# Mutations at a nanobody interface with a Corynebacterium methyltransferase

A glutamine on one helix of the target, the Corynebacterium methylated-DNA--protein-cysteine methyltransferase, touches all three binding loops (CDRs) of the starting nanobody. Every structure here is model-generated, and every effect on binding is computed from such models rather than measured.

Target sequence: MGVAMEETFTALATDQGVRRIVFPGEDLSAGDWPVGERPATGQASRHMAEAEKQLEEYLAGQRQVFTVPVDLVDVTTPFRRRVLQALAQIPYGQTITYAQLAEAAGNPRAVRAVASACASNPLPILYPCHRVIHSDGSFGEYRGGRELKAALLEMERGGAGD

Starting nanobody: EVQLVESGGGVVQPGRSLRLSCAASGFTLSDYSMHWVRQAPGKGLEWIGNIFRGGLTLYNPSLKSLVTISRDDSTNTLYLQMNSLRAEDTAIYYCARYDTPDDYGTPYPDSWGKGTLVTVSS

Folding the sequences together gives this model.
Amino acid sequence: MGVAMEETFTALATDQGVRRIVFPGEDLSAGDWPVGERPATGQASRHMAEAEKQLEEYLAGQRQVFTVPVDLVDVTTPFRRRVLQALAQIPYGQTITYAQLAEAAGNPRAVRAVASACASNPLPILYPCHRVIHSDGSFGEYRGGRELKAALLEMERGGAGD
Amino acid sequence: EVQLVESGGGVVQPGRSLRLSCAASGFTLSDYSMHWVRQAPGKGLEWIGNIFRGGLTLYNPSLKSLVTISRDDSTNTLYLQMNSLRAEDTAIYYCARYDTPDDYGTPYPDSWGKGTLVTVSS
């Protein structure tokens, strides 16, 4: 079963790949984001369309693996890139803790820093920060909201049986 | 150049254990996340598990009690220990490397070995 939503995710891309995934209802006008990325050239437009198609398939419970190119230009520190690399390797239907993510990123003491990297993740879903939870099972903050995080995890648990 | 060479496959009786090796060259194994994946005859790829650069391991839940991933940094070798082997464990076993994504890459493994065949048969 998929995740039912009134609004959809939006992708922003460069010619190199998807640069940002925007949560349903998230305000695009904020100065913290590179707001001039839509519409771009024909290649960036194709990346955005493909990403949005794959996100729709994922939310419908029909996709577990993403194949769109990404552009990590907004991920500027080696540590944050290591965090995203670790996130990408958490399988569909599984979770790890923030402490485990810190260990996977190469600094087991940096739990607050990995949480910050998750909060500022420009490519949620593709770099699945929703798969990171507290050791007591609670979710912590998620930019798309705790209800969405819970729904994504429930969908993935049901689909990961294979 | 980056190379991954699996070994240790062969014919083994059900119920036995087997350790596979993946010798890495051209890079330092402990700087990367490494994965084991298998493909049974006529089936798609099945992820077994990984080991992150910091040493954390994750496993396919259906295999978690049967497998252990480890590495030996002094020999630059990745291992897959498999216990209580069953006929359904017959497959080609691959190791794969995840690179740090570049600015324009995708989040997928960048290097694969050629695989080693394990046949579980009486």

Numbering runs sequentially along each chain and follows no antibody scheme. The glutamine, target Gln89, hydrogen-bonds with binder Ser33 and His35 in CDR1 and lies against Phe52 in CDR2 and Tyr98 in CDR3. All mutations are in the binder. Each candidate is built from and compared with the running best, initially the starting nanobody.

1. Gly54 to Asn with Asp99 to Leu ranks far lower. Gly54 in CDR2 only grazes target Glu103 and Ala104, while the backbone of Asp99 in CDR3 hydrogen-bonds to target Gln85. The candidate has no reliable modelled pose, and the two effects cannot be separated.

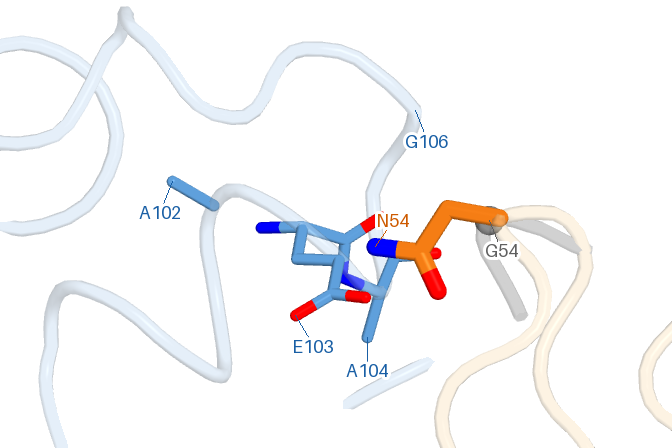
Gly54 to Asn, overlaid on the earlier pose near target Ala102, Glu103, Ala104 and Gly106, with the old side chain gray, the new one orange and target residues blue. Only one of the repeated predictions is pictured each time, with dashes for its possible hydrogen bonds; the text goes by what most predictions agree on, which may be fewer bonds.

2. Tyr98 to Ser is computed to be unfavorable. The tyrosine rests against target Gln89, and serine is probably too small to replace that surface. No dependable pose is available to confirm this.

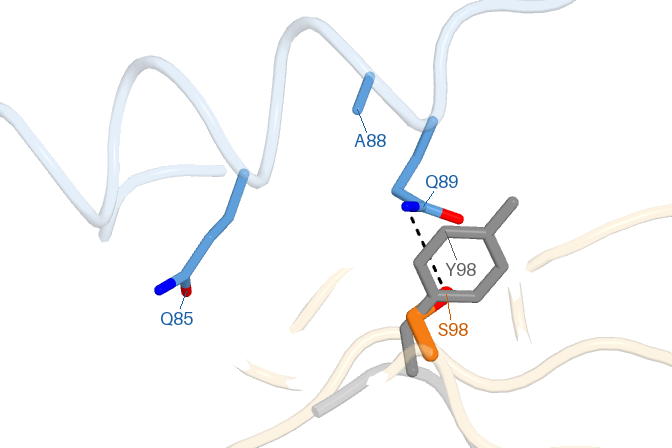
Tyr98 to Ser, with target Gln85, Ala88 and Gln89.

3. Thr100 to Val leaves predicted affinity about level. This CDR3 threonine hydrogen-bonds to target Gln85, whereas valine, similar in shape but lacking the hydroxyl, makes no persistent contact. The bond therefore seems to contribute little on balance. The running best keeps threonine.

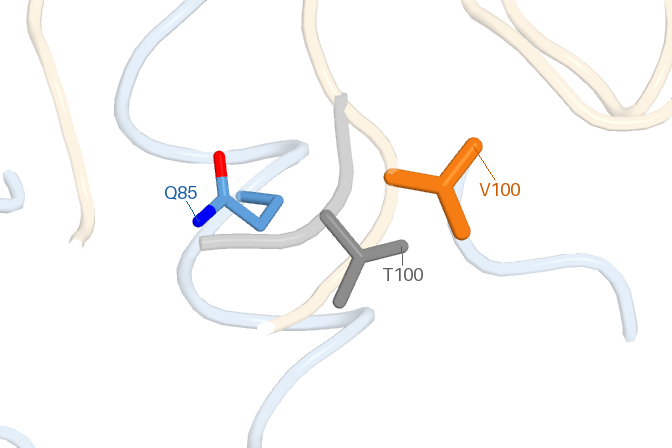
Thr100 to Val, beside target Gln85.

4. With Pro107 to Gln, predicted affinity falls. The CDR3 proline sits against target Tyr127, while glutamine only brushes target Ala88, Leu126 and Tyr127. In this pose, a flexible polar chain seems a poor substitute for a compact ring that also restrains the loop.

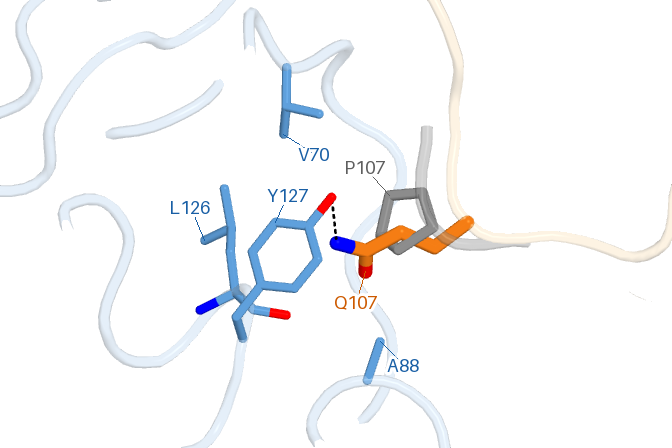
Pro107 to Gln, with target Val70, Ala88, Leu126 and Tyr127.

5. Gly54 to Ala ranks far lower. Adding just a methyl group beside target Glu103 and Ala104 leaves the binder without a credible placement. Glycine's faint contacts do not explain so large a loss; the position may lack room for a side chain or need a backbone conformation that favors glycine.

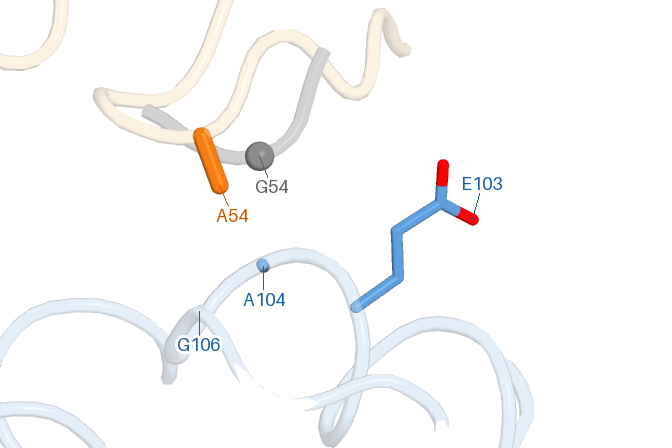
Gly54 to Ala, near target Glu103, Ala104 and Gly106.

6. Gly54 to His with Leu56 to Ala is computed to be unfavorable. Leu56 in CDR2 lies against target Gln100 and Glu103, which alanine would cover less well, and the glycine is again lost. With the pose uncertain, it is unclear why this pair costs less than Gly54 to Ala alone.

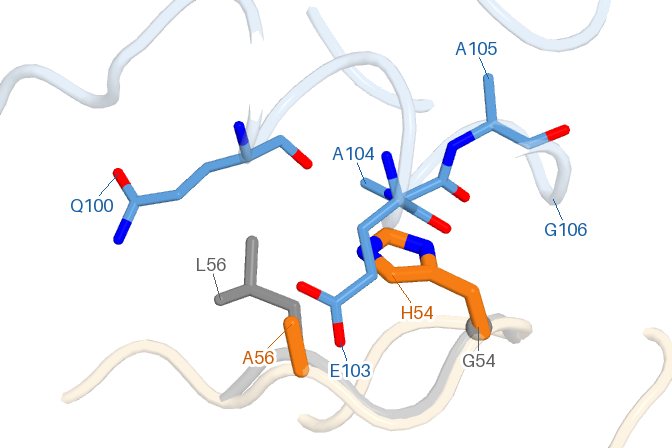
Gly54 to His and Leu56 to Ala, overlaid on the earlier pose near target Gln100 and Glu103 through Gly106.

7. Pro107 to Gln with Tyr108 to Glu makes predicted affinity fall sharply. Tyr108 in CDR3 leans on target Thr67 and hydrogen-bonds to the backbone of target Phe66 and Thr67. Glutamate has neither the ring nor the hydroxyl donor, which may explain why the loss exceeds that of Pro107 to Gln alone. The new contacts cannot be assigned reliably.

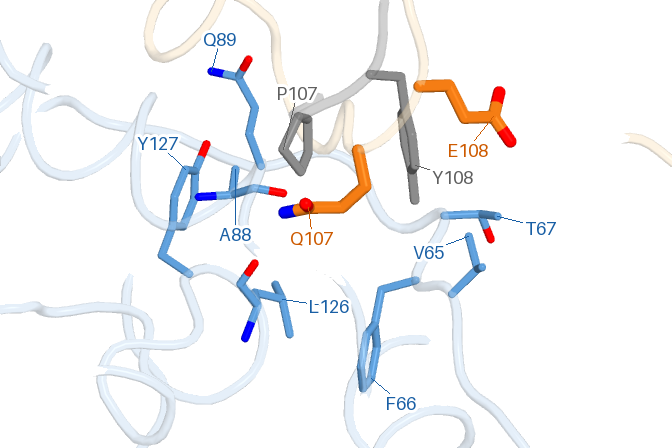
Pro107 to Gln and Tyr108 to Glu, overlaid on the earlier pose near target Phe66, Thr67, Ala88 and Tyr127.

8. Tyr98 to Leu ranks far lower. The ring beside target Gln89 is gone, and no trustworthy pose emerges. Leucine fares worse than the smaller serine, suggesting that nonpolar bulk is insufficient and that a branched side chain fits poorly in place of a flat ring.

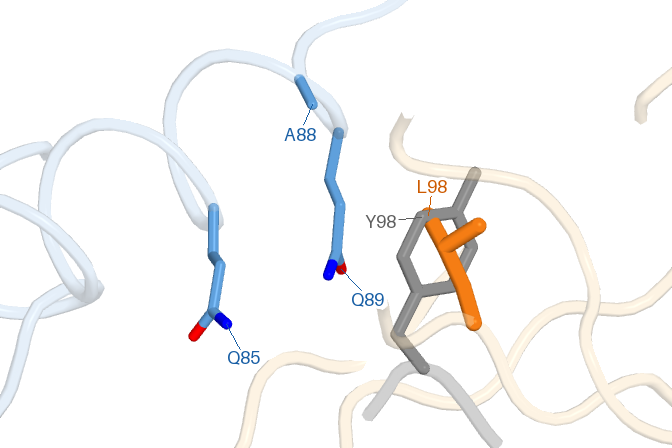
Tyr98 to Leu, with target Gln85, Ala88 and Gln89.

9. With Gly105 to Val, predicted affinity rises sharply, and the candidate becomes the running best. The CDR3 glycine offers only a backbone hydrogen bond to target Val70. Valine pairs with the backbone of target Val68 instead and nestles against target Phe66, Val68, Leu126 and Tyr127. Burying this hydrophobic patch probably drives the gain, and valine also suits the extended backbone typical of such pairing.

The pose shifts as well. Binder Leu56 gains a backbone hydrogen bond to target Glu103 and contact with Ala104, and binder Thr100 settles against target Gln85. Binder His35 and Tyr98 lose their packing against target Gln89, and binder Asp99 loses its bond to Gln85.

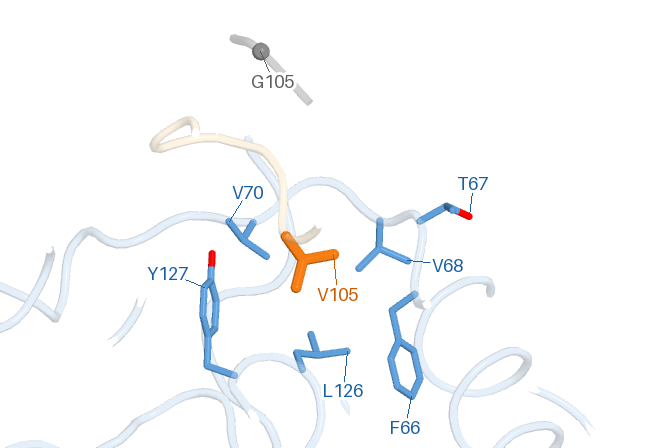
Gly105 to Val, with the old binder overlaid on the new pose near target Phe66, Val68, Val70, Leu126 and Tyr127.

10. Pro107 to Ile ranks lower. In the shifted pose, proline touches target Ala88 and Gln89. Isoleucine does the same, and binder Arg53 adds contact with target Ala105. The contacts do not account for the decline, which may reflect lost loop rigidity.

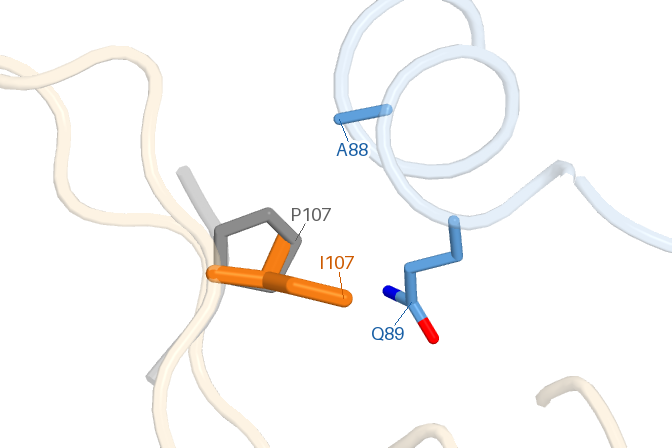
Pro107 to Ile, beside target Ala88 and Gln89.

11. Ser33 to Arg with Thr106 to Ser is computed to be strongly unfavorable. Ser33 hydrogen-bonds to target Gln89, and Thr106 in CDR3 to the backbone of target Phe66. Position 106 keeps a hydroxyl, so crowding by the long arginine is the likelier cause, but neither mutation is isolated and the pose is unresolved.

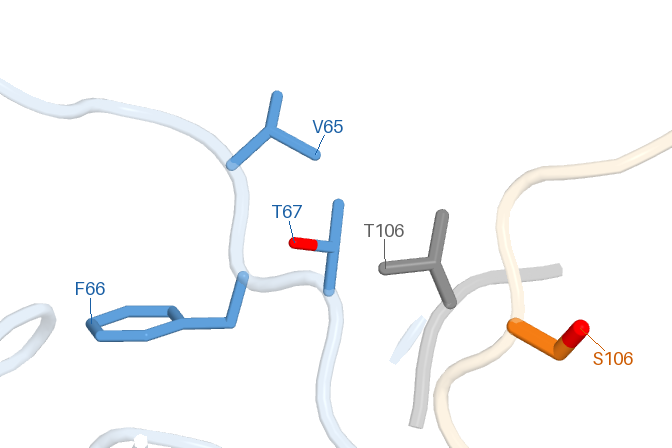
Thr106 to Ser, overlaid on the earlier pose near target Val65, Phe66 and Thr67.

12. Ser33 to Lys with Val105 to Leu ranks far lower. A long cation again replaces the small partner of target Gln89, while leucine changes the shape presented to the hydrophobic patch around target Leu126 and Tyr127. Either could be responsible, and there is no convincing pose to distinguish them.

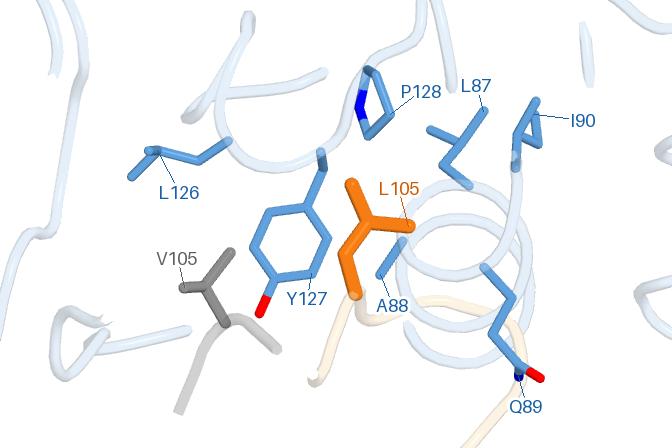
Val105 to Leu, overlaid on the earlier pose near target Leu87 through Ile90 and Leu126 through Pro128.

13. With Tyr59 to Asn and Tyr104 to Val, predicted affinity falls. In CDR2, position 59 loses its backbone hydrogen bond to target Gln94. In CDR3, Tyr104 stretches along target Thr67, Val68 and Pro69, whereas valine merely skims target Val70 and Tyr127. Binder Leu56 also loses its bond to target Glu103. New packing by binder Ser33, Leu56 and Val105 apparently fails to offset these combined losses.

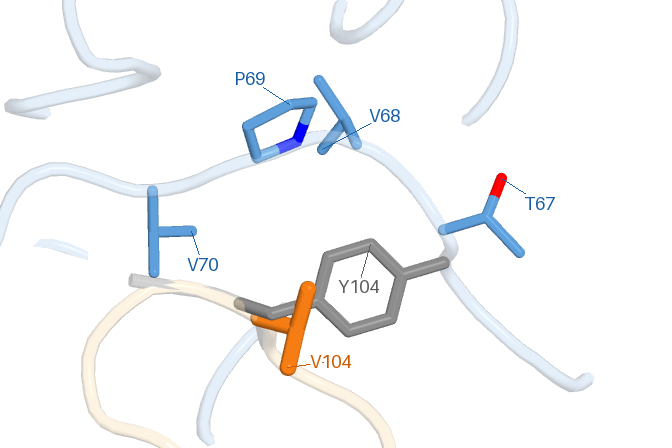
Tyr104 to Val, with target Thr67, Val68, Pro69 and Val70.

14. Phe52 to Met is computed to be strongly unfavorable. The ring spans target Ala86, Gln89 and Ala104, but methionine reaches only the first two. Binder Leu56 loses its hold on target Glu103 and Ala104 and picks up Ile96. Despite added packing by binder Ser33 and Leu58, the broad ring seems necessary to seat CDR2 across both helices.

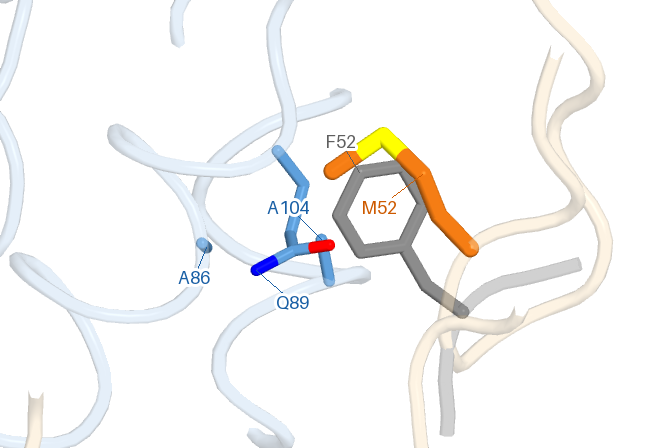
Phe52 to Met, with target Ala86, Gln89 and Ala104.

15. Arg53 to Ile with Pro107 to Gln ranks higher, and both mutations join Val105 in the running best. Arg53 in CDR2 sits near the similarly charged target Arg82, whereas neutral isoleucine lightly touches target Arg82, Ala104 and Gly106. Gln107 trades proline's packing for glancing contacts with target Val65, Phe66, Ala88 and Pro91. Binder Tyr98 regains target Gln89 and binder Val105 adds target Val70, while binder Thr106 loses its bond to target Phe66. Relief of charge repulsion is a plausible cause, since Pro107 to Gln alone is unfavorable in candidate 4. That result predates the pose shift, however, so the credit remains unassigned.

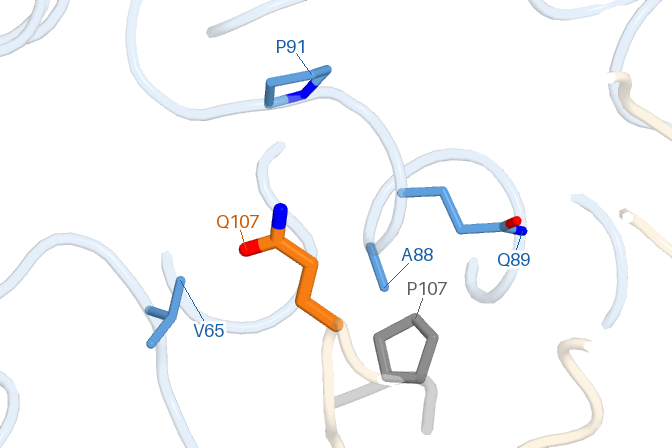
Pro107 to Gln, with target Val65, Ala88, Gln89 and Pro91.

16. Tyr98 to Glu makes predicted affinity fall steeply. Tyrosine now covers target Gln85 and Gln89, while glutamate retains only Gln89. Binder His35 also loses its hydrogen bond to Gln89, and binder Pro61 parts from target Gln94. Replacing the ring with a charge that prefers water probably unsettles this region.

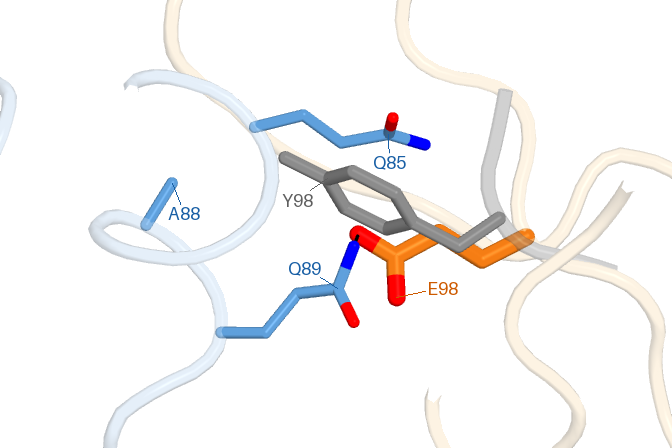
Tyr98 to Glu, with target Gln85, Ala88 and Gln89.

17. Phe52 to Arg with Tyr59 to Val ranks far lower. Arginine would bring a charge to the nonpolar surface of target Ala86 and Ala104, and valine might disturb the backbone bond to target Gln94. Both explanations are tentative, as the mutations come together and yield no reliable pose.

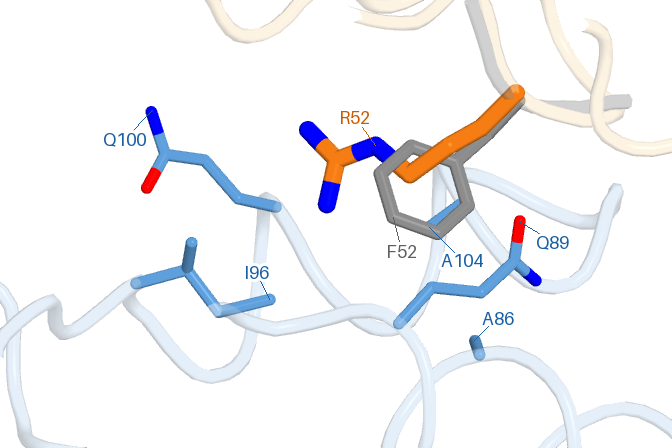
Phe52 to Arg, overlaid on the earlier pose near target Ala86, Gln89, Ile96, Gln100 and Ala104.

The best design overall is candidate 15, carrying Arg53 to Ile, Gly105 to Val and Pro107 to Gln. It ranks far higher than the start, and its interface is predicted with confidence.

Final nanobody: EVQLVESGGGVVQPGRSLRLSCAASGFTLSDYSMHWVRQAPGKGLEWIGNIFIGGLTLYNPSLKSLVTISRDDSTNTLYLQMNSLRAEDTAIYYCARYDTPDDYVTQYPDSWGKGTLVTVSS

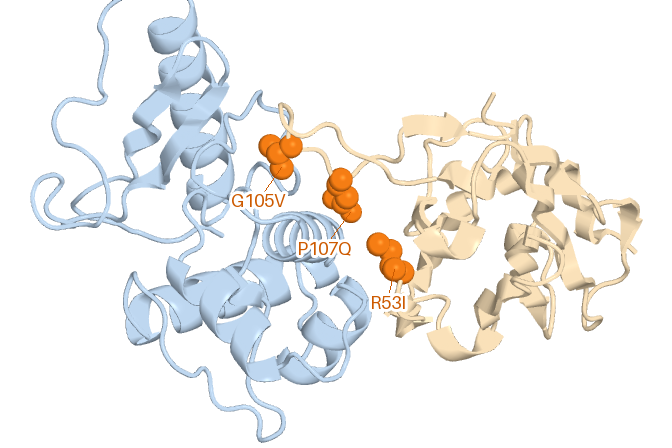
The final complex, with the target pale blue, the binder pale orange and side chains that differ from the start shown as orange spheres.

Against this target, the predictions favor a compact hydrophobic side chain at binder position 105, where valine covers target Val68, Val70, Leu126 and Tyr127. In the final model, binder Asp103 and Val105 pair with the target backbone, Tyr104 lies alongside it, and binder Asp102 forms a salt bridge with target Arg81. Around target Gln89, the favored arrangement has aromatic rings at binder positions 52 and 98, with Ser33 and His35 as hydrogen-bond partners. CDR2 does best with glycine at 54, and its Leu56 and Leu58 add nonpolar contact. More tentatively, a neutral residue is preferred at 53, opposite target Arg82.

The predictions disfavor adding a side chain at binder position 54 or replacing the rings at 52 and 98 with nonaromatic residues. Paired mutations also caution against long cations at 33 and against removing the tyrosines at 59, 104 and 108. Position 100 tolerates losing its hydroxyl in the starting pose, while replacing Pro107 is computed to be favorable only alongside Arg53 to Ile.